Biochemist: The target is a death domain-containing protein from Percomorphaceae: MSTDVPAVPPRPNGDDCRLPDSVLQNVPSDRELSRLASRLGAEWEMVLLDLGVSAEALYRCRSDHSLNTQAAALASLVLWRRSEGRKATLGRLLRSLEAAGVHPSVLEDAVMC

The starting antibody Fv, numbered sequentially along its heavy (HC) and light (LC) chains, is: VH: EVKLLESGPGLVQPSQTLSLTCTVSGFSLTSRKVSWVRQPPGKGLEWIAAIDRYGNTYYNSALKSRLSINRDTSKSQVFLKMNSLQTEDTAIYFCTRIAKNGALDYWGPGTMVTVSS VL: DIQMTQSPPSLSASLGDKVTITCQASQDIFKDLAWYQQKPGKAPRQLIRYASTLELGTPSRFSGSGSGRDFSFSISNVASEDIASYYCLQYLVDGTFGAGTKLEIK

Here is the predicted structure of the unmutated complex.
């Protein structure tokens, strides 16, 4: 049973989307983070902790956006990106998303190849 | 040439389940997302559901409890089910392709669904 | 849950007029906004993507502008074939249409 590679559509004309390594080295834009935050649901705190955002910083983001999980998640992702600079790559983000059990299509759709 | 074509029952009764089929050609369901949009007579457009190239599903939050979208990639078909129909569900139902940028670039002609006792 | 507020709900114009339709998003959608034209009994047709980029085949008298939350769509030199309903669509997350604007010619 092949467990490592999901079925990926062909990419004959650039219409298909699986994130290439060159894209994974980019820092996500505000737009990409906004789209991601809209999809993260309950797993957002686990993802951000794995990315290295402190529990104290996450608490502040949750408190500042207490009735809006999307806004809390977005604020935390923006904080992560600011704190990591050029190291805040889509590849790093993908690894933490996968560790939290988030389907790879979530990040792929946020980038919109 | 990209085409989408809807088919459905036309007339259904309240409380029944709507089943719609969209047949696509000119692109693969494994390369583009497909969505459903409806329009009640004389009213505006309402986005209702989508299915992506991996088969993940997305729903309008107000309708989510009654909706199911599925596909058969080998037949180039996307299916929409809506449970517990009410007269307010009377609408033209359109199948649309989602462009890489996320906008709806190709539309079927739509199929009319009337929910009436 | 992005809401789109489109105005006005209807317009009456003379041939040759310039008309403007607006859409306001409930949150920042950057430039992920499209404009659609729908003639009676037909499927909608995309006129503009990415707030301001005209689709192939869209006459140059159509234009769009805006970013963030506030967007405008204009038709200069209105012609009889422009009788239709017009809708904005945000496509940042899923999709949300504005309520539509019906254009009639006097």
């Amino acid at each position: 049973m092949s467990t490592d590679v999901p079925a990926v559509p062909p990419r004959p004309n650039g219409d298909d989307c699986r994130l290439p390594d060159s894209v994974l080295q980019n820092v996500p834009s505000d737009r990409e983070l906004s789209r991601l935050a809209s999809r993260l649901g309950a797993e957002w705190e686990m993802v951000l902790l794995d990315l290295g955002v402190s529990a104290e910083a996450l608490y502040r983001c949750r408190s500042d956006h207490s009735l809006n999980t999307q806004a809390a998640a977005l604020a935390s992702l923006v904080l992560w990106r600011r704190s990591e600079g050029r190291k805040a790559t889509l590849g790093r983000l993908l690894r933490s998303l996968e560790a939290a059990g988030v389907h790879p299509s979530v990040l792929e759709d946020a980038v919109m190849c | 040439e990209v085409k989408l074509l809807e088919s459905g029952p036309g007339l259904v009764q309240p409380s029944q389940t709507l089943s719609l089929t969209c047949t696509v050609s000119g692109f693969s369901l494994t390369s583009r997302k497909v969505s459903w949009v409806r329009q009640p007579p004389g009213k505006g457009l309402e986005w209702i559901a989508a299915i992506d190239r991996y088969g993940n599903t997305y729903y309008n939050s107000a309708l989510k409890s009654r909706l199911s979208i599925n596909r058969d990639t080998s037949k180039s078909q996307v299916f929409l089910k809506m449970n517990s129909l009410q007269t307010e569900d009377t609408a033209i139902y359109f199948c649309t392709r989602i462009a890489k940028n996320g906008a709806l670039d190709y539309w079927g002609p739509g199929t009319m669904v009337t929910v009436s006792s | 849950d992005i809401q789109m507020t489109q105005s006005p709900p209807s317009l009456s114009a003379s041939l040759g007029d310039k008309v403007t339709i607006t859409c306001q998003a409930s949150q920042d959608i950057f430039k992920d906004l499209a404009w659609y034209q729908q003639k009676p009994g037909k499927a909608p047709r995309q006129l503009i993507r990415y707030a301001s980029t005209l689709e192939l085949g869209t006459p140059s008298r159509f234009s769009g502008s805006g970013s963030g939350r506030d967007f405008s769509f204009s038709i200069s030199n209105v012609a009889s074939e422009d009788i239709a309903s017009y809708y904005c669509l945000q496509y940042l997350v899923d999709g949300t249409f504005g309520a539509g604007t019906k254009l009639e010619i006097k």

Structural biologist: However plausible, the structures and binding effects here are all computed, not measured.

Biochemist: Is the first trial, HC K100->T with HC N101->F, favourable?

Structural biologist: No, it is predicted to be very unfavourable. In CDR-H3, HC K100 only grazes the target's M112 and C113, and HC N101 its R31. Such faint contacts don't explain why the variant has no reliable pose.

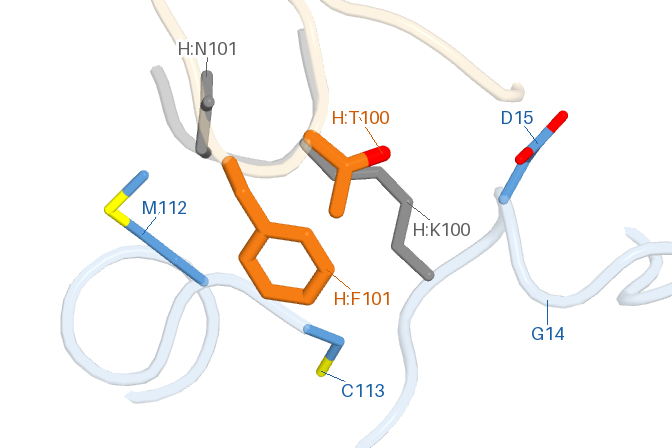
HC K100->T and HC N101->F near M112 and C113, with old side chains gray, new ones orange and target residues blue. Dashes in these pictures mark polar contacts in a single prediction; a bond that most other predictions lack is treated as absent in the text.

Biochemist: Does HC Y54->L with HC N56->D raise, lower or preserve binding?

Structural biologist: It sharply lowers predicted binding, leaving no dependable pose. In CDR-H2, HC Y54 lies against the target's H103, S105 and E108 and hydrogen-bonds to E108, which leucine cannot do. HC N56 bonds to S105, and aspartate may suit this acidic neighbourhood poorly.

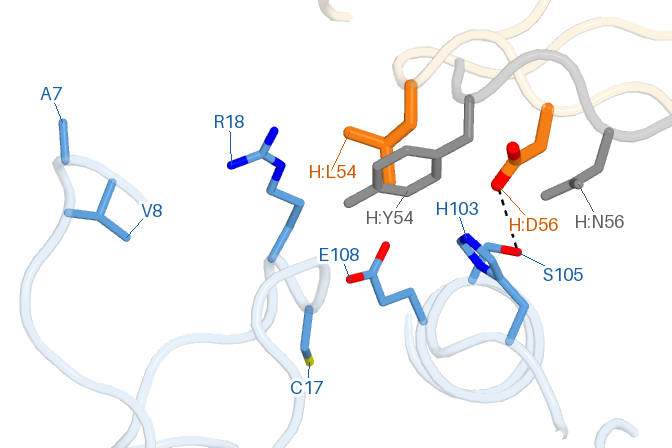
HC Y54->L and HC N56->D near H103, S105 and E108.

Biochemist: Is binding enhanced by HC K100->R with LC F30->Y?

Structural biologist: No, modelled binding is greatly diminished, and the pose is uncertain. LC F30, in CDR-L1, rests on the target's D30, R31 and S34. Both mutations are conservative, and the contacts offer no explanation.

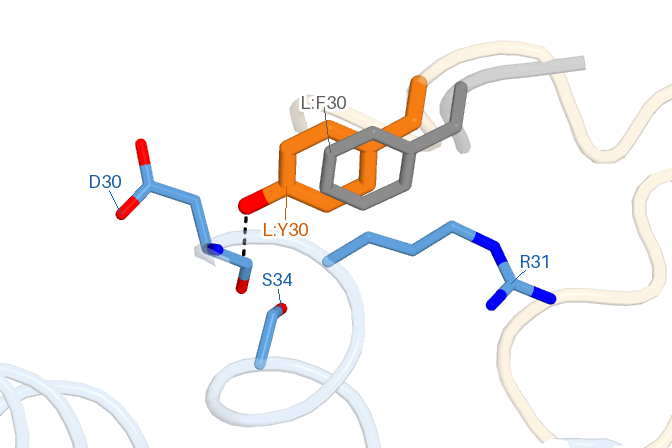
LC F30->Y near D30, R31 and S34.

Biochemist: Would HC R53->P with LC L92->Y be favourable?

Structural biologist: No, the prediction is far worse, without a credible pose. Proline cannot keep HC R53's salt bridges to the target's E108 and D109. Tyrosine may also crowd R35, which LC L92 in CDR-L3 touches and bonds to through backbone.

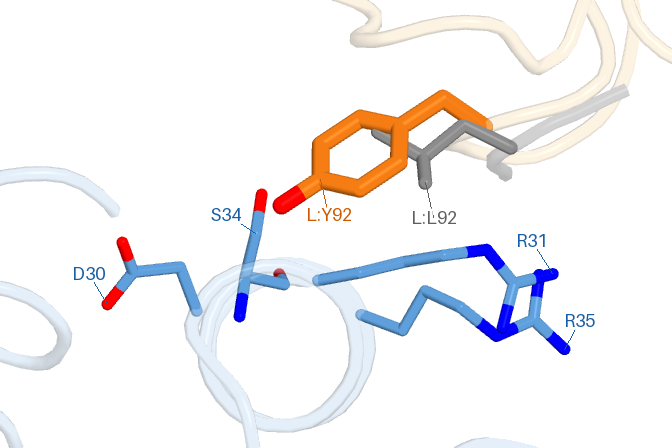
LC L92->Y near R31, S34 and R35.

Biochemist: What do HC D52->Y and HC N56->R do to binding?

Structural biologist: They raise it in the prediction and enter the baseline. HC D52 sat near the target's like-charged D109; tyrosine removes that likely repulsion and hydrogen-bonds to R39. HC R56 trades the S105 bond for one to R39's backbone and a salt bridge with E43. The pose shifts: HC Y54 leaves E108, HC Y58 and LC L92 gain backbone hydrogen bonds with R39, and LC D32 pairs with R35. Neither mutation can be credited alone.

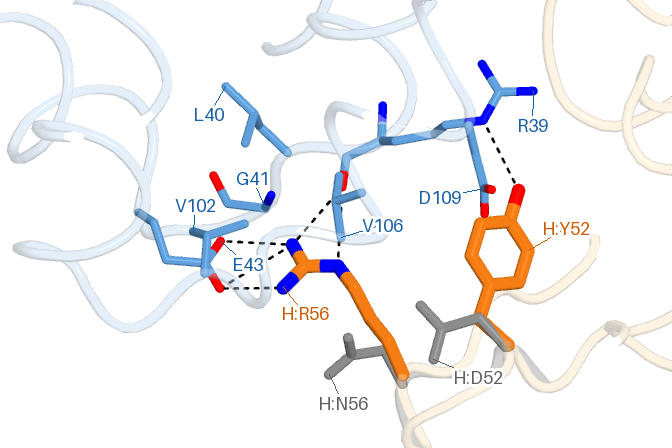
HC D52->Y and HC N56->R near R39, E43 and D109.

Biochemist: Does HC Y54->M with LC L92->G enhance binding?

Structural biologist: No, expected binding drops steeply, and no pose is trustworthy. Methionine replaces the flat ring against the target's H103 and S105, while glycine removes the side chain covering S34 and R35. Both plausibly cost packing.

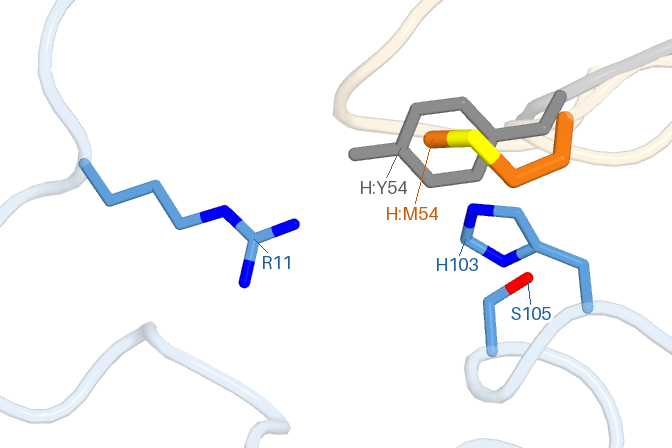
HC Y54->M near H103 and S105.

Biochemist: Is LC F30->Y with LC L92->D a favourable change?

Structural biologist: No, it is computed to be much worse, with no settled pose. LC F30 covers the target's D30 and R31, and LC L92 covers S34 and R35. Making both more polar may spoil that fit, despite the arginines nearby.

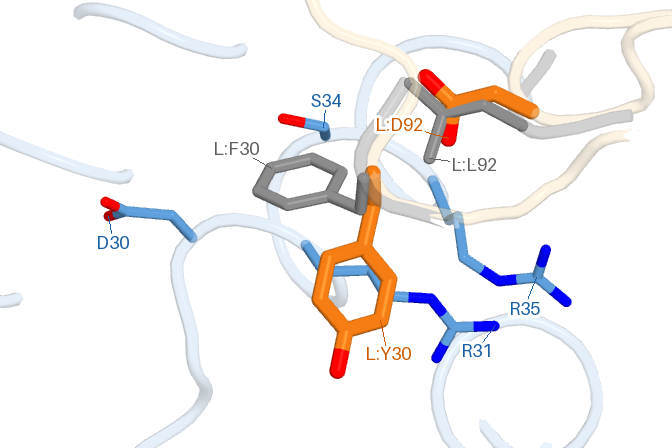
LC F30->Y and LC L92->D near D30, R31, S34 and R35.

Biochemist: Which way does binding go with HC R56->K and HC K100->H?

Structural biologist: Far down in the model, which cannot place the variant reliably. Lysine keeps HC R56's charge but may not span the target's E43 and R39 backbone. Histidine is shorter than HC K100, which now leans on C17 and C113.

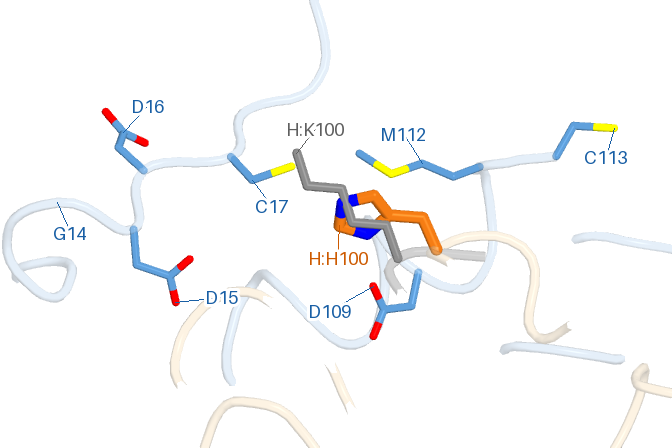
HC K100->H near C17 and C113.

Biochemist: Is binding enhanced by HC S28->D with LC F30->R?

Structural biologist: No, predicted binding is heavily diminished and the pose unresolved. HC S28, in CDR-H1, has no lasting contact. Arginine replaces LC F30's ring with a positive charge beside the target's R31, a possible repulsion.

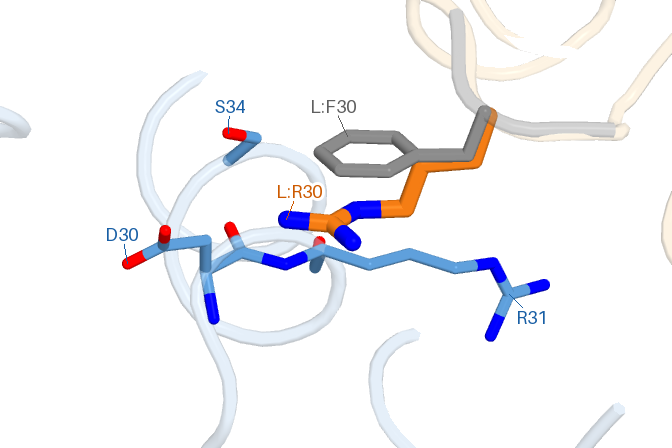
LC F30->R near D30, R31 and S34.

Biochemist: Are HC Y54->S and HC R56->T favourable?

Structural biologist: No, strongly unfavourable by prediction, with no convincing pose. These small side chains probably cannot cover the target's H103 and S105 or reach E43.

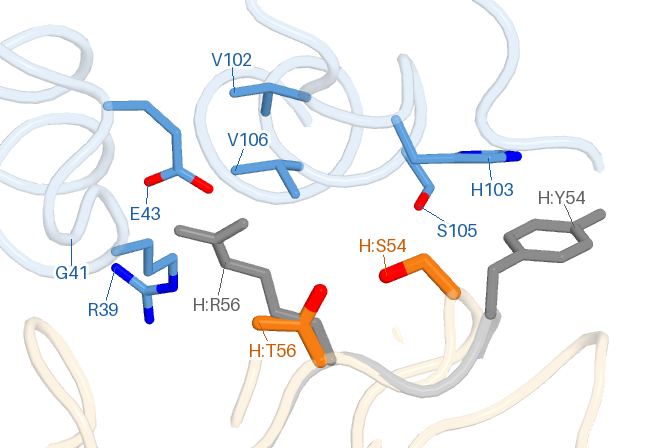
HC Y54->S and HC R56->T near E43, H103 and S105.

Biochemist: Does LC Y50->V with LC Y91->T raise, lower or preserve binding?

Structural biologist: It raises computed binding, and both mutations join the baseline. LC position 50, in CDR-L2, makes no steady contact either way. LC Y91 only brushed the target's R35 and R39, whereas LC T91 forms a backbone hydrogen bond with R35. LC L92 gains one too, and HC R56 meets V106, although salt bridges from HC K33 to D109 and LC D32 to R35 disappear. Less bulk may let CDR-L3 settle against R35.

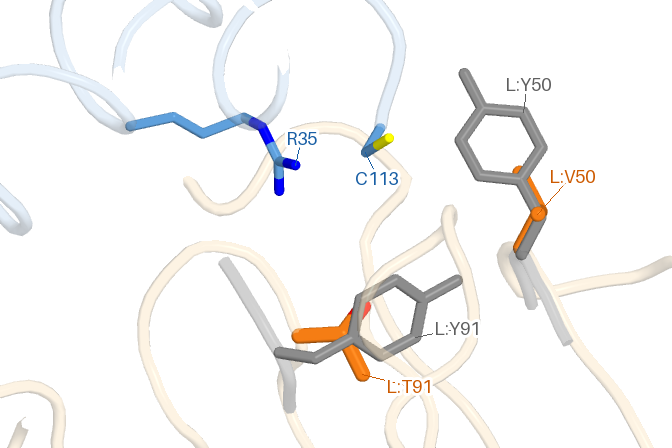
LC Y50->V and LC Y91->T near R35 and C113.

Biochemist: Do HC Y54->D and HC N101->I enhance binding?

Structural biologist: No, modelled binding falls greatly, with the pose in doubt. HC Y54 now touches the target's P12, H103 and S105 and hydrogen-bonds to D15. Aspartate loses the ring and could repel D15. HC N101 merely skims C113.

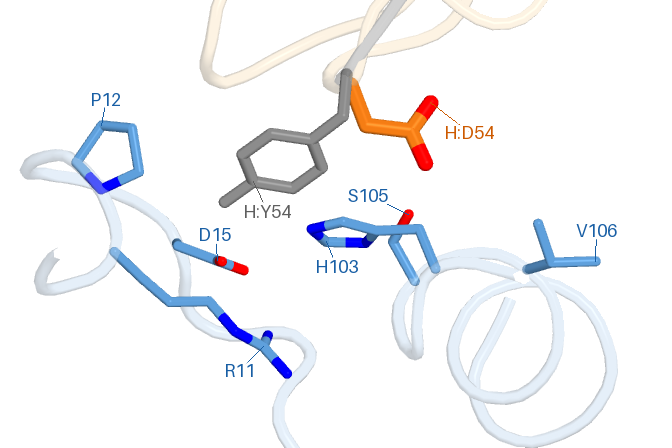
HC Y54->D near P12, D15, H103 and S105.

Biochemist: Would HC R53->G with LC D32->P be favourable?

Structural biologist: No, it is predicted to be far worse. HC R53's salt bridges to the target's D15, E108 and D109 vanish, as does LC D32's to R31. The antibody sits differently, with LC P32 against the target's Y59, suggesting that those charge pairs help orient it.

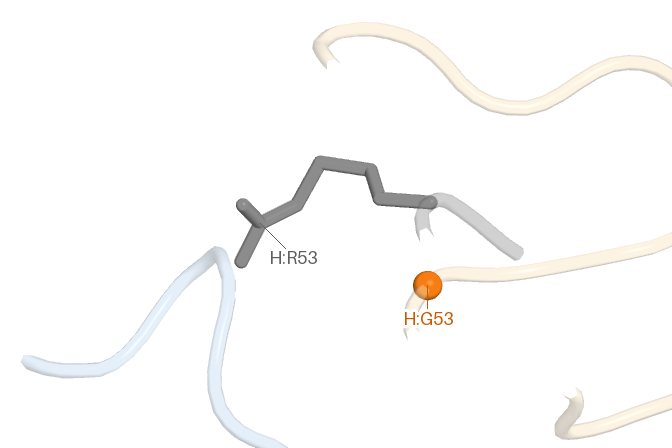
Close-up of HC R53->G.

Biochemist: How does binding respond to HC Y52->V with HC Y58->I?

Structural biologist: The prediction is much lower. Both tyrosines hydrogen-bond to the target's R39, and HC Y58 also lies against it. The shorter, nonpolar replacements make no lasting contact. HC R56 also loses E43, and LC T91 loses R35, so the damage appears to spread.

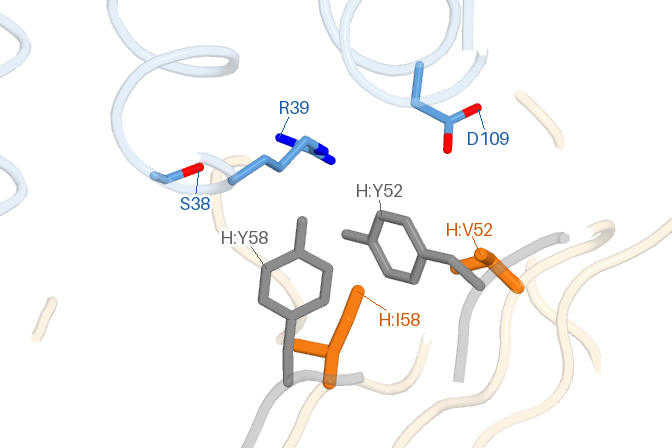
HC Y52->V and HC Y58->I near S38, R39 and D109.

Biochemist: Is binding enhanced by HC N101->E with LC V93->T?

Structural biologist: Yes, predicted binding is enhanced, and the baseline takes both. LC T93 sits on the target's S38 as valine did. HC E101 still grazes C113 and now R35 too, while HC K33 is no longer near the like-charged R39. Better charge balance may help, but the contacts explain little.

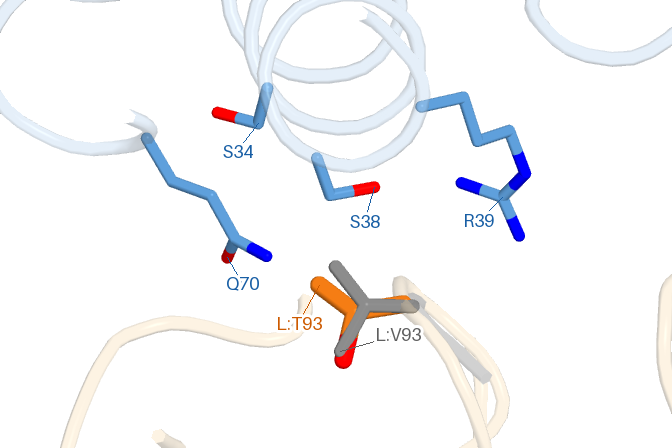
LC V93->T near S34, S38 and R39.

Biochemist: Is HC R53->K with LC L92->H favourable?

Structural biologist: No, it is computed to be unfavourable. Lysine keeps the salt bridge to the target's E108 but loses D15 and D109. LC H92 retains leucine's contacts and adds hydrogen bonds with S34 and R35. The lost bridges may outweigh those gains, though the mutations aren't separated.

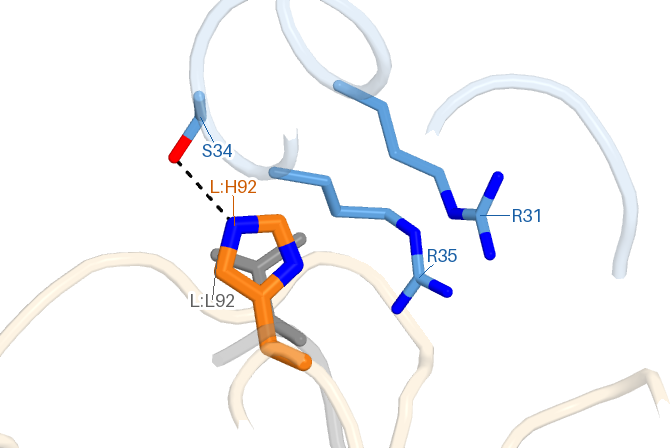
LC L92->H near R31, S34 and R35.

Biochemist: Do HC Y54->D and HC R56->T raise, lower or preserve binding?

Structural biologist: They lower expected binding drastically, leaving no reliable pose. Again the ring on the target's H103 and S105 goes, along with the charge that pairs with E43.

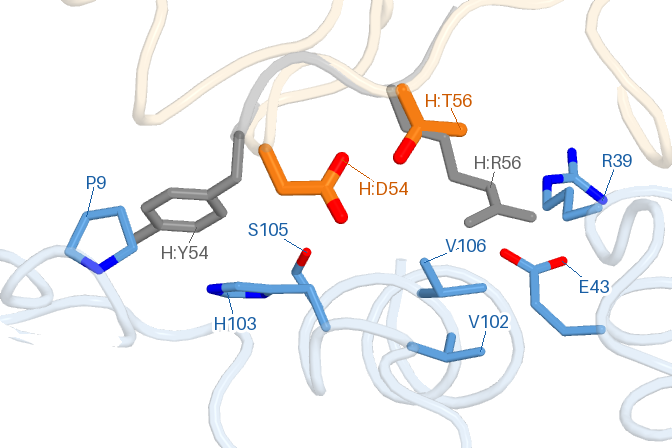
HC Y54->D and HC R56->T near E43, H103 and S105.

Biochemist: Does HC Y54->F with HC Y58->T enhance binding?

Structural biologist: No, it is diminished in the model. Phenylalanine keeps the contacts with the target's H103 and S105, but threonine loses HC Y58's hold on R39, which seems the likelier cost.

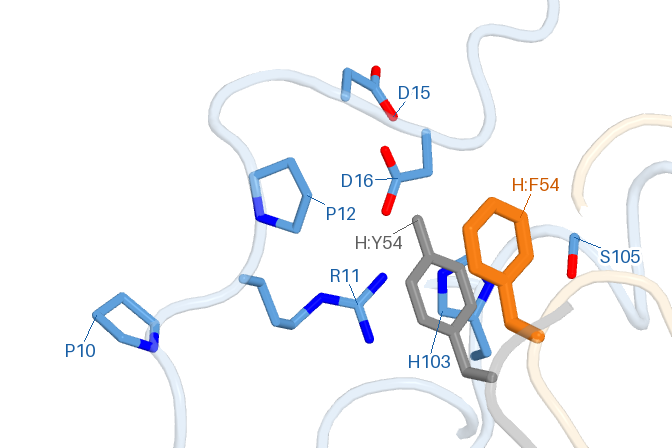
HC Y54->F near H103 and S105.

Biochemist: Which design is best overall?

Structural biologist: The one carrying HC D52->Y, HC N56->R, HC N101->E, LC Y50->V, LC Y91->T and LC V93->T. It is predicted to bind far better than the start, with a confidently modelled interface: VH: EVKLLESGPGLVQPSQTLSLTCTVSGFSLTSRKVSWVRQPPGKGLEWIAAIYRYGRTYYNSALKSRLSINRDTSKSQVFLKMNSLQTEDTAIYFCTRIAKEGALDYWGPGTMVTVSS VL: DIQMTQSPPSLSASLGDKVTITCQASQDIFKDLAWYQQKPGKAPRQLIRVASTLELGTPSRFSGSGSGRDFSFSISNVASEDIASYYCLQTLTDGTFGAGTKLEIK

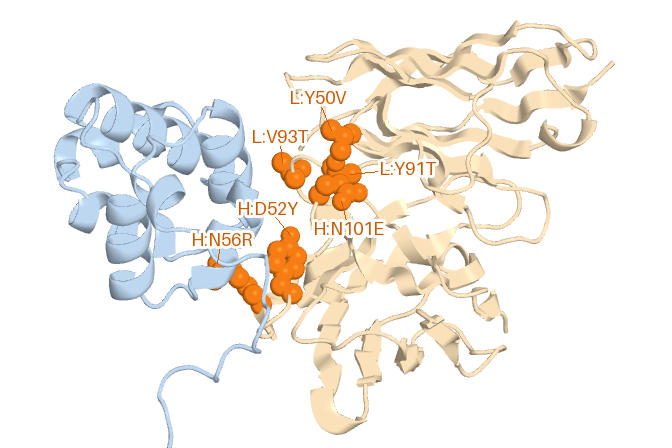
The final complex, with the target pale blue, the binder pale orange and mutated side chains as orange spheres.

Biochemist: What does this target want from a binder?

Structural biologist: The predictions favour positive charges facing its acidic residues: HC R53 for D15, E108 and D109, HC R56 for E43, and HC K33, whose bridge to D109 is present in the final model. They favour tyrosines at HC 52 and 58 around R39, and an aromatic ring at HC 54 against H103 and S105.

Along the target's helix from D30 to R39, they favour LC F30 and LC D32 at R31, compact LC T91 bonding to R35, LC L92 over S34 and R35, and LC T93 on S38.

They argue against an acid at HC 52, shrinking the CDR-H2 rings, replacing its arginines even with lysine, or changing LC F30 or HC K100. Since every mutation came paired, each single-position preference remains an inference.